Side-Chain Swaps in a Nanobody Against UPF0102 Protein HMPREF0389_00132

The starting design is a 126-residue nanobody that sits with all three CDR loops against a mostly helical patch of its target, UPF0102 protein HMPREF0389_00132. Every structure and outcome here is a computer prediction, and none is measured.

Target sequence: MKNTKQLGNFGETEASNYLKSKRYVILDRNFRIRQGEIDIIALQQNILCFIEVKTRKNSDFGLACEAVNYKKQQKIRFVASVYLSTHKIKYKEIRFDVIEIYTDTQEIIHLENTF

Starting design: EVQLVESGGGLVQPGGSLRLSCAASGFNFGFYFMYWVRQAPGKGLEWVATIPPIPGFTYYVDSVKGRFTISRDNAKKSLYLQMNSLRAEDTAVYYCARPERGPFDEDFENVDNLYRGQGTLVTVSS

Folding the sequences together gives this model.
């Protein structure tokens, strides 16, 4: 059984490659402070995206887009505030996305503006 | 020059409401975590509330949760504190504040690292 950290690291790399293929510029990965972490920070067409990556090994339960729970959403918003406070980035909009990756089926689901 | 100018304080009866305002200038307000802190007579400085630059959670000391609401208007470079259900123990000088060393300080309750304005007095008395 792969440990959860190895599966997560694989998923983040796959999500990053997917985003690059869609012409996103990756600004940061695993931006971490004491209060939390954002998996990927990327820019496309002046939209600054803060992205949570969810990686699942199997699809025994079918494809189901999992919502980021309310506490996680607020933590991500807090960490995004810190990122903006400590970096000068030109943007017109901010967006919070989820990317789900299913390693058994190799599917990537990108949910824009989910929170 | 960084300036934080508080207003809206005054005398109010217990159970009453006040809204404090803070006009900010001389720094990039929209990038800063902003704070309200207060100092009761004969007491030290106490953290009251914090608001991040991006809309989300706001943070409060336990004694004011549910009664006080921090808000901001980045376009007007203004910070606000709506104080409802005021109690005698809320009597204090209230200060608008920002972190001294940059836009963010991890320890909200550590008021020693904050640059603060002149303050506005709130007196809650019968």

Numbering runs sequentially along each chain, without an antibody scheme. Binder F33, Y59, F104 and F108 gather around target F78, while binder I54 nestles against target A80, S81, L84 and I94. Backbone hydrogen bonds link binder F31, I54, P55 and F57 to target S85, S81, R77 and Q74, respectively. Each candidate is made from the incumbent, the best design so far, and compared with it.

1. Problem: Does the G30R candidate hold on to the target more tightly? Solution: Seemingly not; its predicted grip stays similar. Neither glycine nor arginine at this CDR1 position makes a lasting target contact, and the incumbent stays.

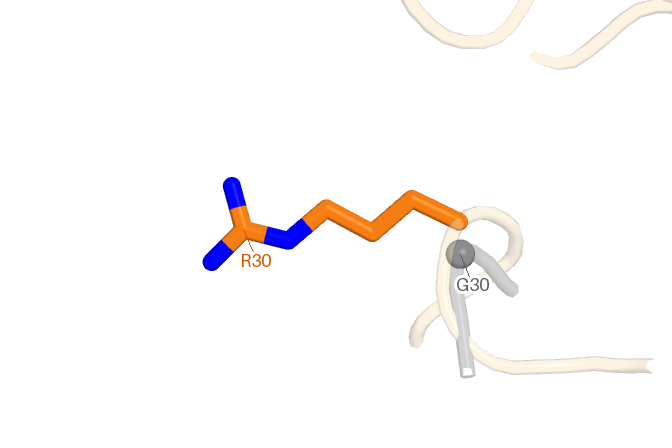
G30R, with the old side chain gray and the new one orange; target residues, blue in close-ups, are too distant to appear here. The close-ups each come from a single predicted structure, whose polar contacts are dashed; a bond that most other predictions lack is treated as absent in the text.

2. Problem: Does F57T leave binding unchanged? Solution: No, predicted binding goes down. In CDR2, F57 rests against target Y70 and Q74, whereas the threonine candidate cannot be placed reliably. Threonine's branching next to the backbone may suit this loop poorly.

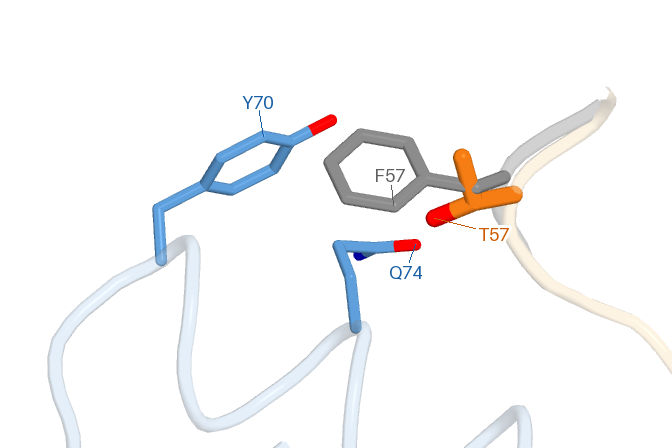
F57T laid onto the incumbent's pose, beside target Y70 and Q74.

3. Problem: Does F57D help or hurt? Solution: It helps predicted binding, and this candidate becomes the incumbent. Aspartate gives up target Y70 but keeps the packing and backbone hydrogen bond with Q74, while binder F31 gains contact with target K88. The ring appears dispensable, and a negative charge may suit a target surface bearing basic residues such as R77.

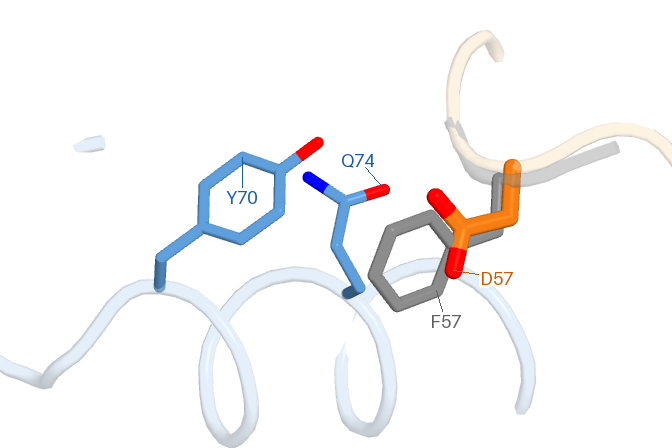
F57D beside target Y70 and Q74.

4. Problem: Explain whether the E106K candidate gains or loses affinity compared with the incumbent. Solution: It loses a great deal of predicted affinity. In CDR3, E106 forms a salt bridge with target R34; with lysine, no dependable pose emerges. Reversing the charge probably turns attraction into repulsion.

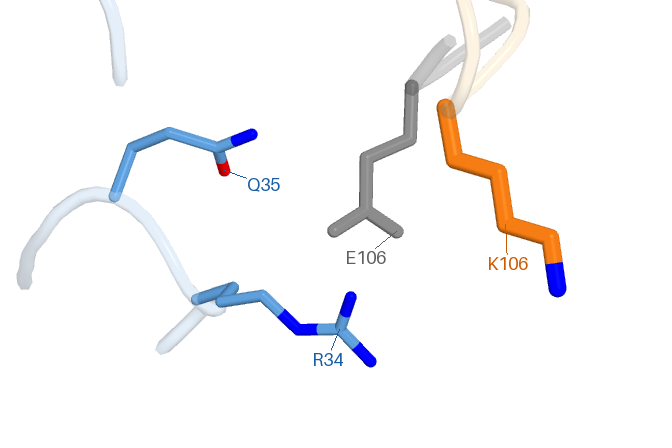
E106K laid onto the incumbent's pose, beside target R34 and Q35.

5. Problem: Explain how G30R changes binding now that D57 is present. Solution: It sharply erodes predicted binding. In this incumbent, G30 grazes target L84, and the arginine candidate has no trustworthy pose. CDR1 may now sit too close for a bulky residue, which would explain why the same swap is neutral in the starting design.

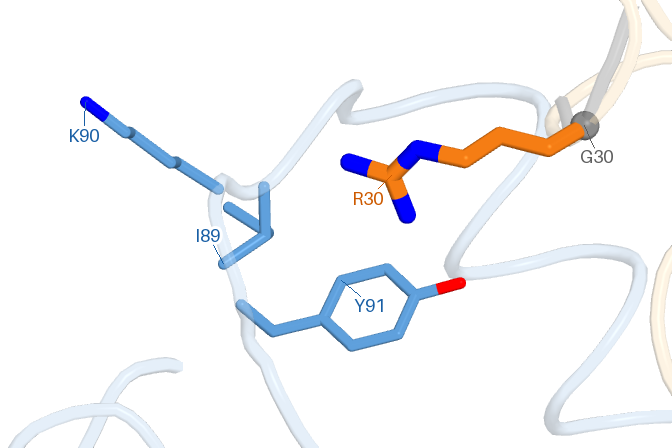
G30R laid onto the incumbent's pose, near target I89, K90 and Y91.

6. Problem: Does P55D make the binder–target association less stable? Solution: Yes, the modelled association becomes much less stable. In CDR2, P55 makes a backbone hydrogen bond to target R77, and the candidate finds no convincing placement. Proline's rigidity may matter more than any attraction aspartate could offer that arginine.

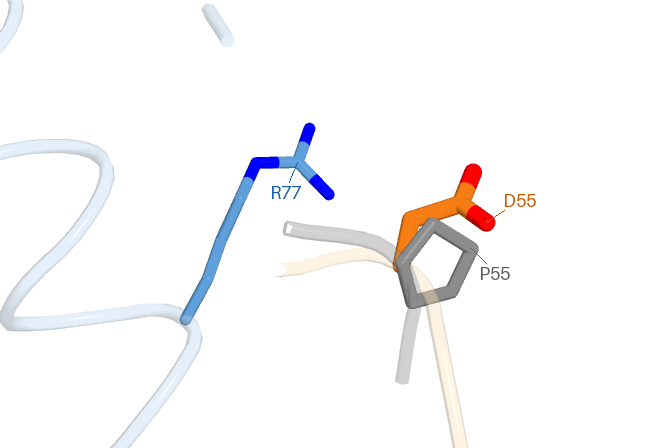
P55D laid onto the incumbent's pose, beside target R77.

7. Problem: Does the E106D candidate hold on more tightly? Solution: Seemingly not; its predicted grip loosens greatly. Aspartate keeps the charge that pairs with target R34 but is one carbon shorter, and the pose becomes uncertain. Taken with E106K, this suggests that the salt bridge needs reach as well as charge.

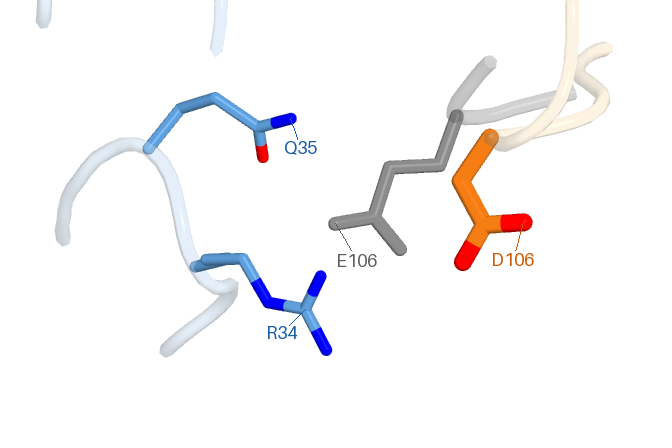
E106D laid onto the incumbent's pose, beside target R34 and Q35.

8. Problem: Does Y32D leave binding unchanged? Solution: No, predicted binding goes up sharply, and the swap joins F57D in the new incumbent. In CDR1, tyrosine only brushes target K88, whereas aspartate forms a salt bridge with it, the likely source of the gain. Elsewhere, binder E106 adds a hydrogen bond to target Q35, and binder P103 loses contact with target S85.

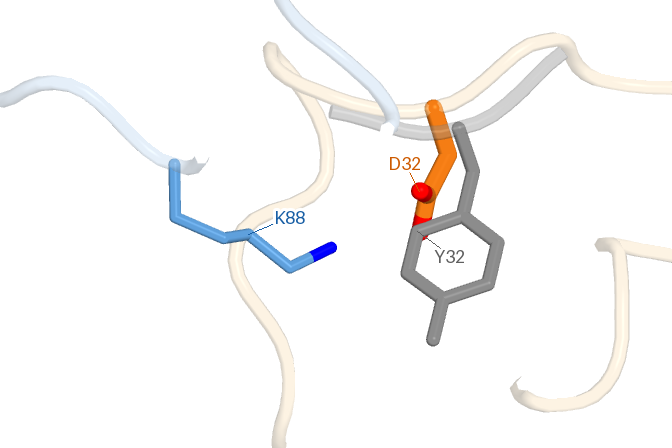
Y32D beside target K88.

9. Problem: Does P52L help or hurt? Solution: It hurts predicted binding badly. In CDR2, P52 lightly meets target S81. Leucine presses against both F78 and S81, but binder I54 loses its backbone hydrogen bond to S81. The added packing seems to come at the expense of the loop's fit.

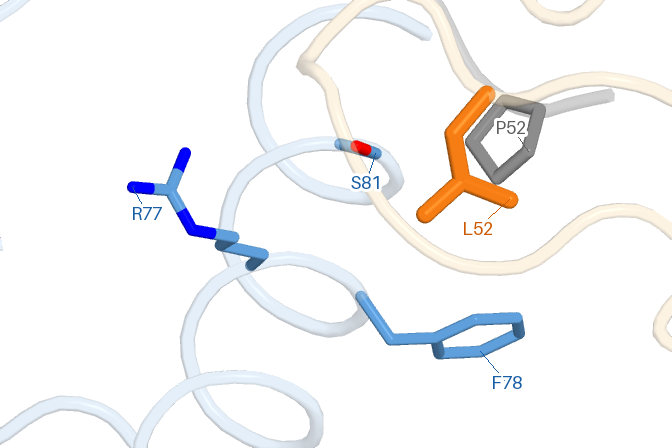
P52L beside target R77, F78 and S81.

10. Problem: Explain whether F108P gains or loses affinity relative to the incumbent. Solution: It is predicted to lose affinity heavily. In CDR3, F108 leans on target F78, and the proline candidate cannot be positioned with confidence. Proline removes the aromatic ring and constrains the backbone, either of which could be responsible.

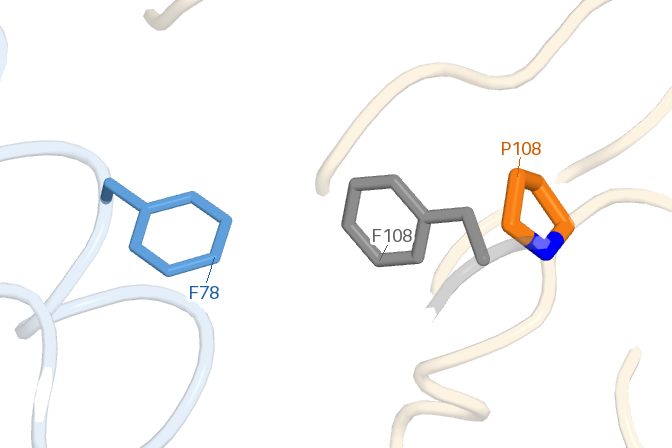
F108P beside target F78.

11. Problem: Explain briefly how F33H changes binding. Solution: It severely erodes computed binding. In CDR1, F33 spans target F78, S81, V82 and S85, while histidine yields no reliable pose. A smaller, more polar ring is probably a poor match for this partly hydrophobic helix face.

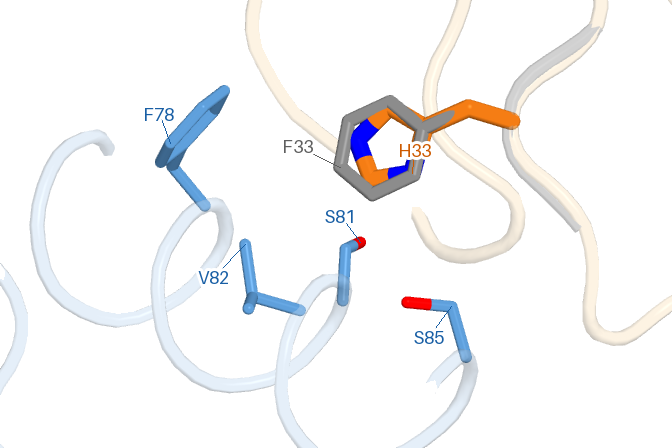
F33H laid onto the incumbent's pose, beside target F78, S81, V82 and S85.

12. Problem: Does F108L make the association less stable? Solution: No, predicted stability is about the same. Leucine still lies against target F78, suggesting that hydrophobic bulk suffices without an aromatic ring. Binder E106 rearranges, touching target I33, hydrogen bonding to the backbone of R34 and exchanging its hydrogen bond to Q35 for a backbone one. The incumbent keeps F108.

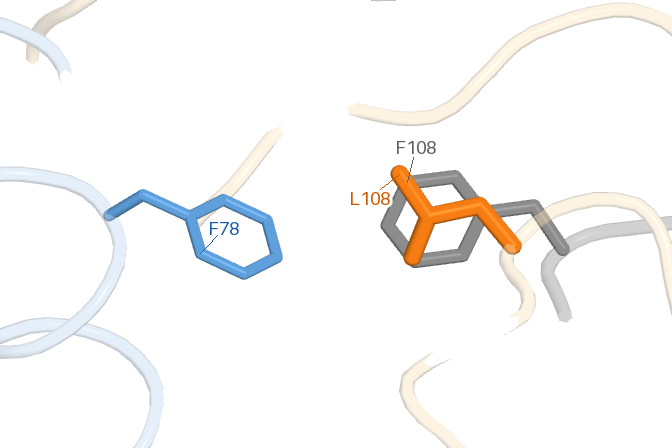
F108L beside target F78.

13. Problem: Does the D57E candidate hold the target more tightly? Solution: Seemingly not; its modelled grip stays similar. Both acids rest on target Q74. Glutamate also makes the backbone hydrogen bond that aspartate lacks in the current incumbent, but this brings no clear benefit, so D57 stays.

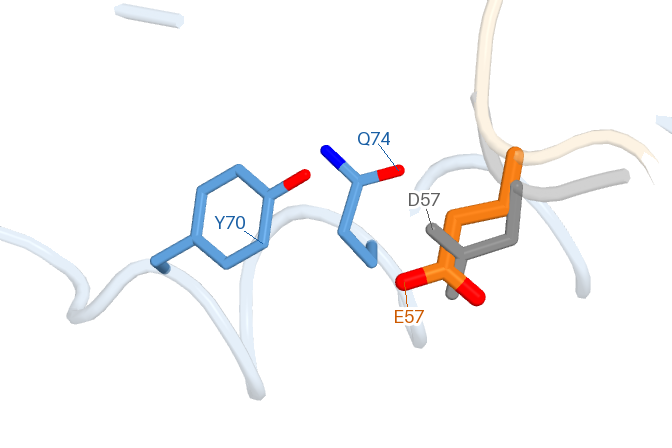
D57E beside target Y70 and Q74.

14. Problem: Does I54L leave binding unchanged? Solution: Yes, predicted binding is essentially unchanged. Leucine at this CDR2 position retains the contacts with target A80, S81, L84 and I94 and the backbone hydrogen bond to S81, losing only F96. The site appears to accept either shape, and the incumbent keeps I54.

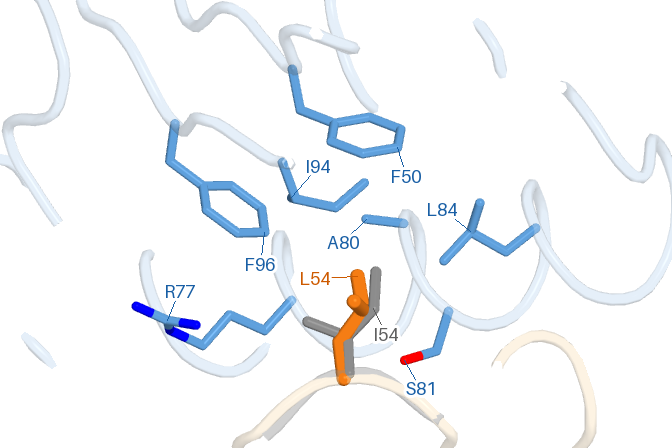
I54L among target F50, R77, A80, S81, L84, I94 and F96.

15. Problem: Does P99G help or hurt? Solution: It hurts predicted binding. Neither residue steadily touches the target, yet binder F104 loses target F78, and binder E106 loses its hydrogen bond to target Q35. Flexible glycine may slacken a CDR3 loop that proline holds in shape.

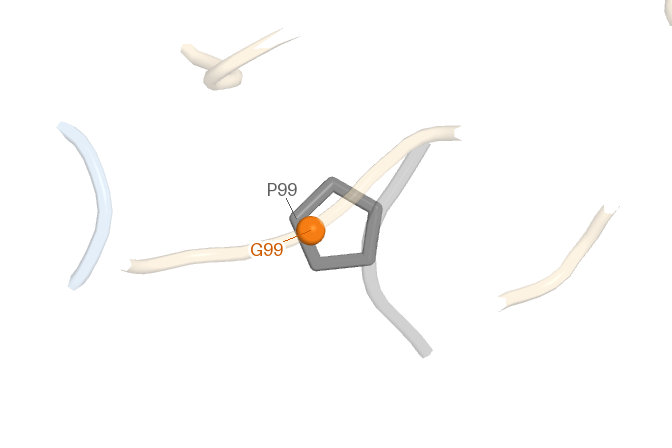
P99G, with no target residue near enough to draw.

16. Problem: Explain whether the P53V candidate gains or loses affinity against the incumbent. Solution: It loses predicted affinity. In CDR2, P53 lies against target S81 and L84. Valine keeps S81 and adds a backbone hydrogen bond to it but lets go of L84, while binder I54 picks up target R77. The new contacts apparently fail to make up for the lost packing or rigidity.

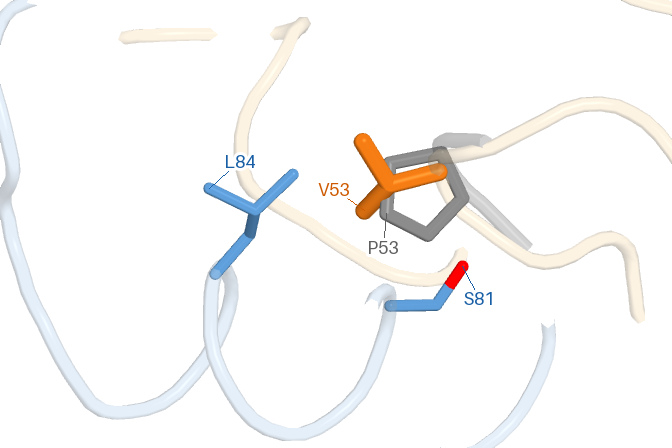
P53V beside target S81 and L84.

17. Problem: Explain how P52F changes binding. Solution: It greatly erodes predicted binding. Proline just skims target S81, and phenylalanine leaves the pose unresolved. As with P52L, a large side chain may crowd or reshape CDR2.

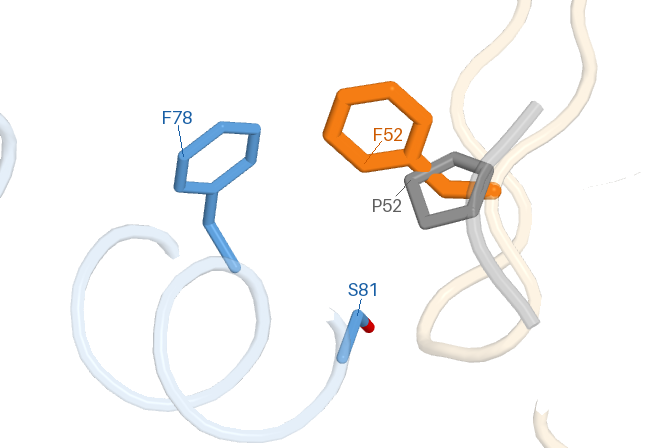
P52F laid onto the incumbent's pose, beside target F78 and S81.

The best design overall is candidate 8, which carries F57D and Y32D. It is predicted to bind far better than the start, and its interface is modelled with moderate confidence.

Final design: EVQLVESGGGLVQPGGSLRLSCAASGFNFGFDFMYWVRQAPGKGLEWVATIPPIPGDTYYVDSVKGRFTISRDNAKKSLYLQMNSLRAEDTAVYYCARPERGPFDEDFENVDNLYRGQGTLVTVSS

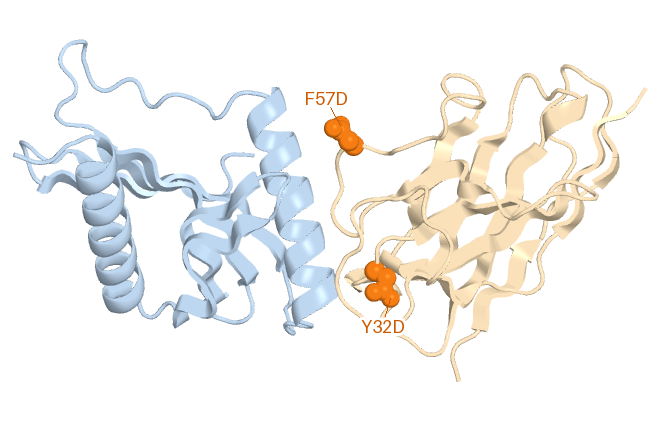
The whole final complex, with the target pale blue, the binder pale orange and the side chains changed by Y32D and F57D as orange spheres.

What does this target want from a binder? The predictions favor hydrophobic cover for its helical face: binder F33, Y59, F104 and F108 around target F78, binder I54 against target A80, L84 and I94, and binder F31 against target L84, K88, I89 and Y91. Leucine serves about equally well at binder positions 54 and 108. Around that core they favor acids on the binder: D32 for target K88, the full length of E106 for target R34, and either aspartate or glutamate at 57 beside target Q74.

They also favor keeping the binder's prolines at 52, 53, 55 and 99, probably for loop shape. They argue against bulk at 52, histidine at 33, threonine at 57, proline at 108, a shortened or positive side chain at 106, and arginine at 30 once D57 is in place.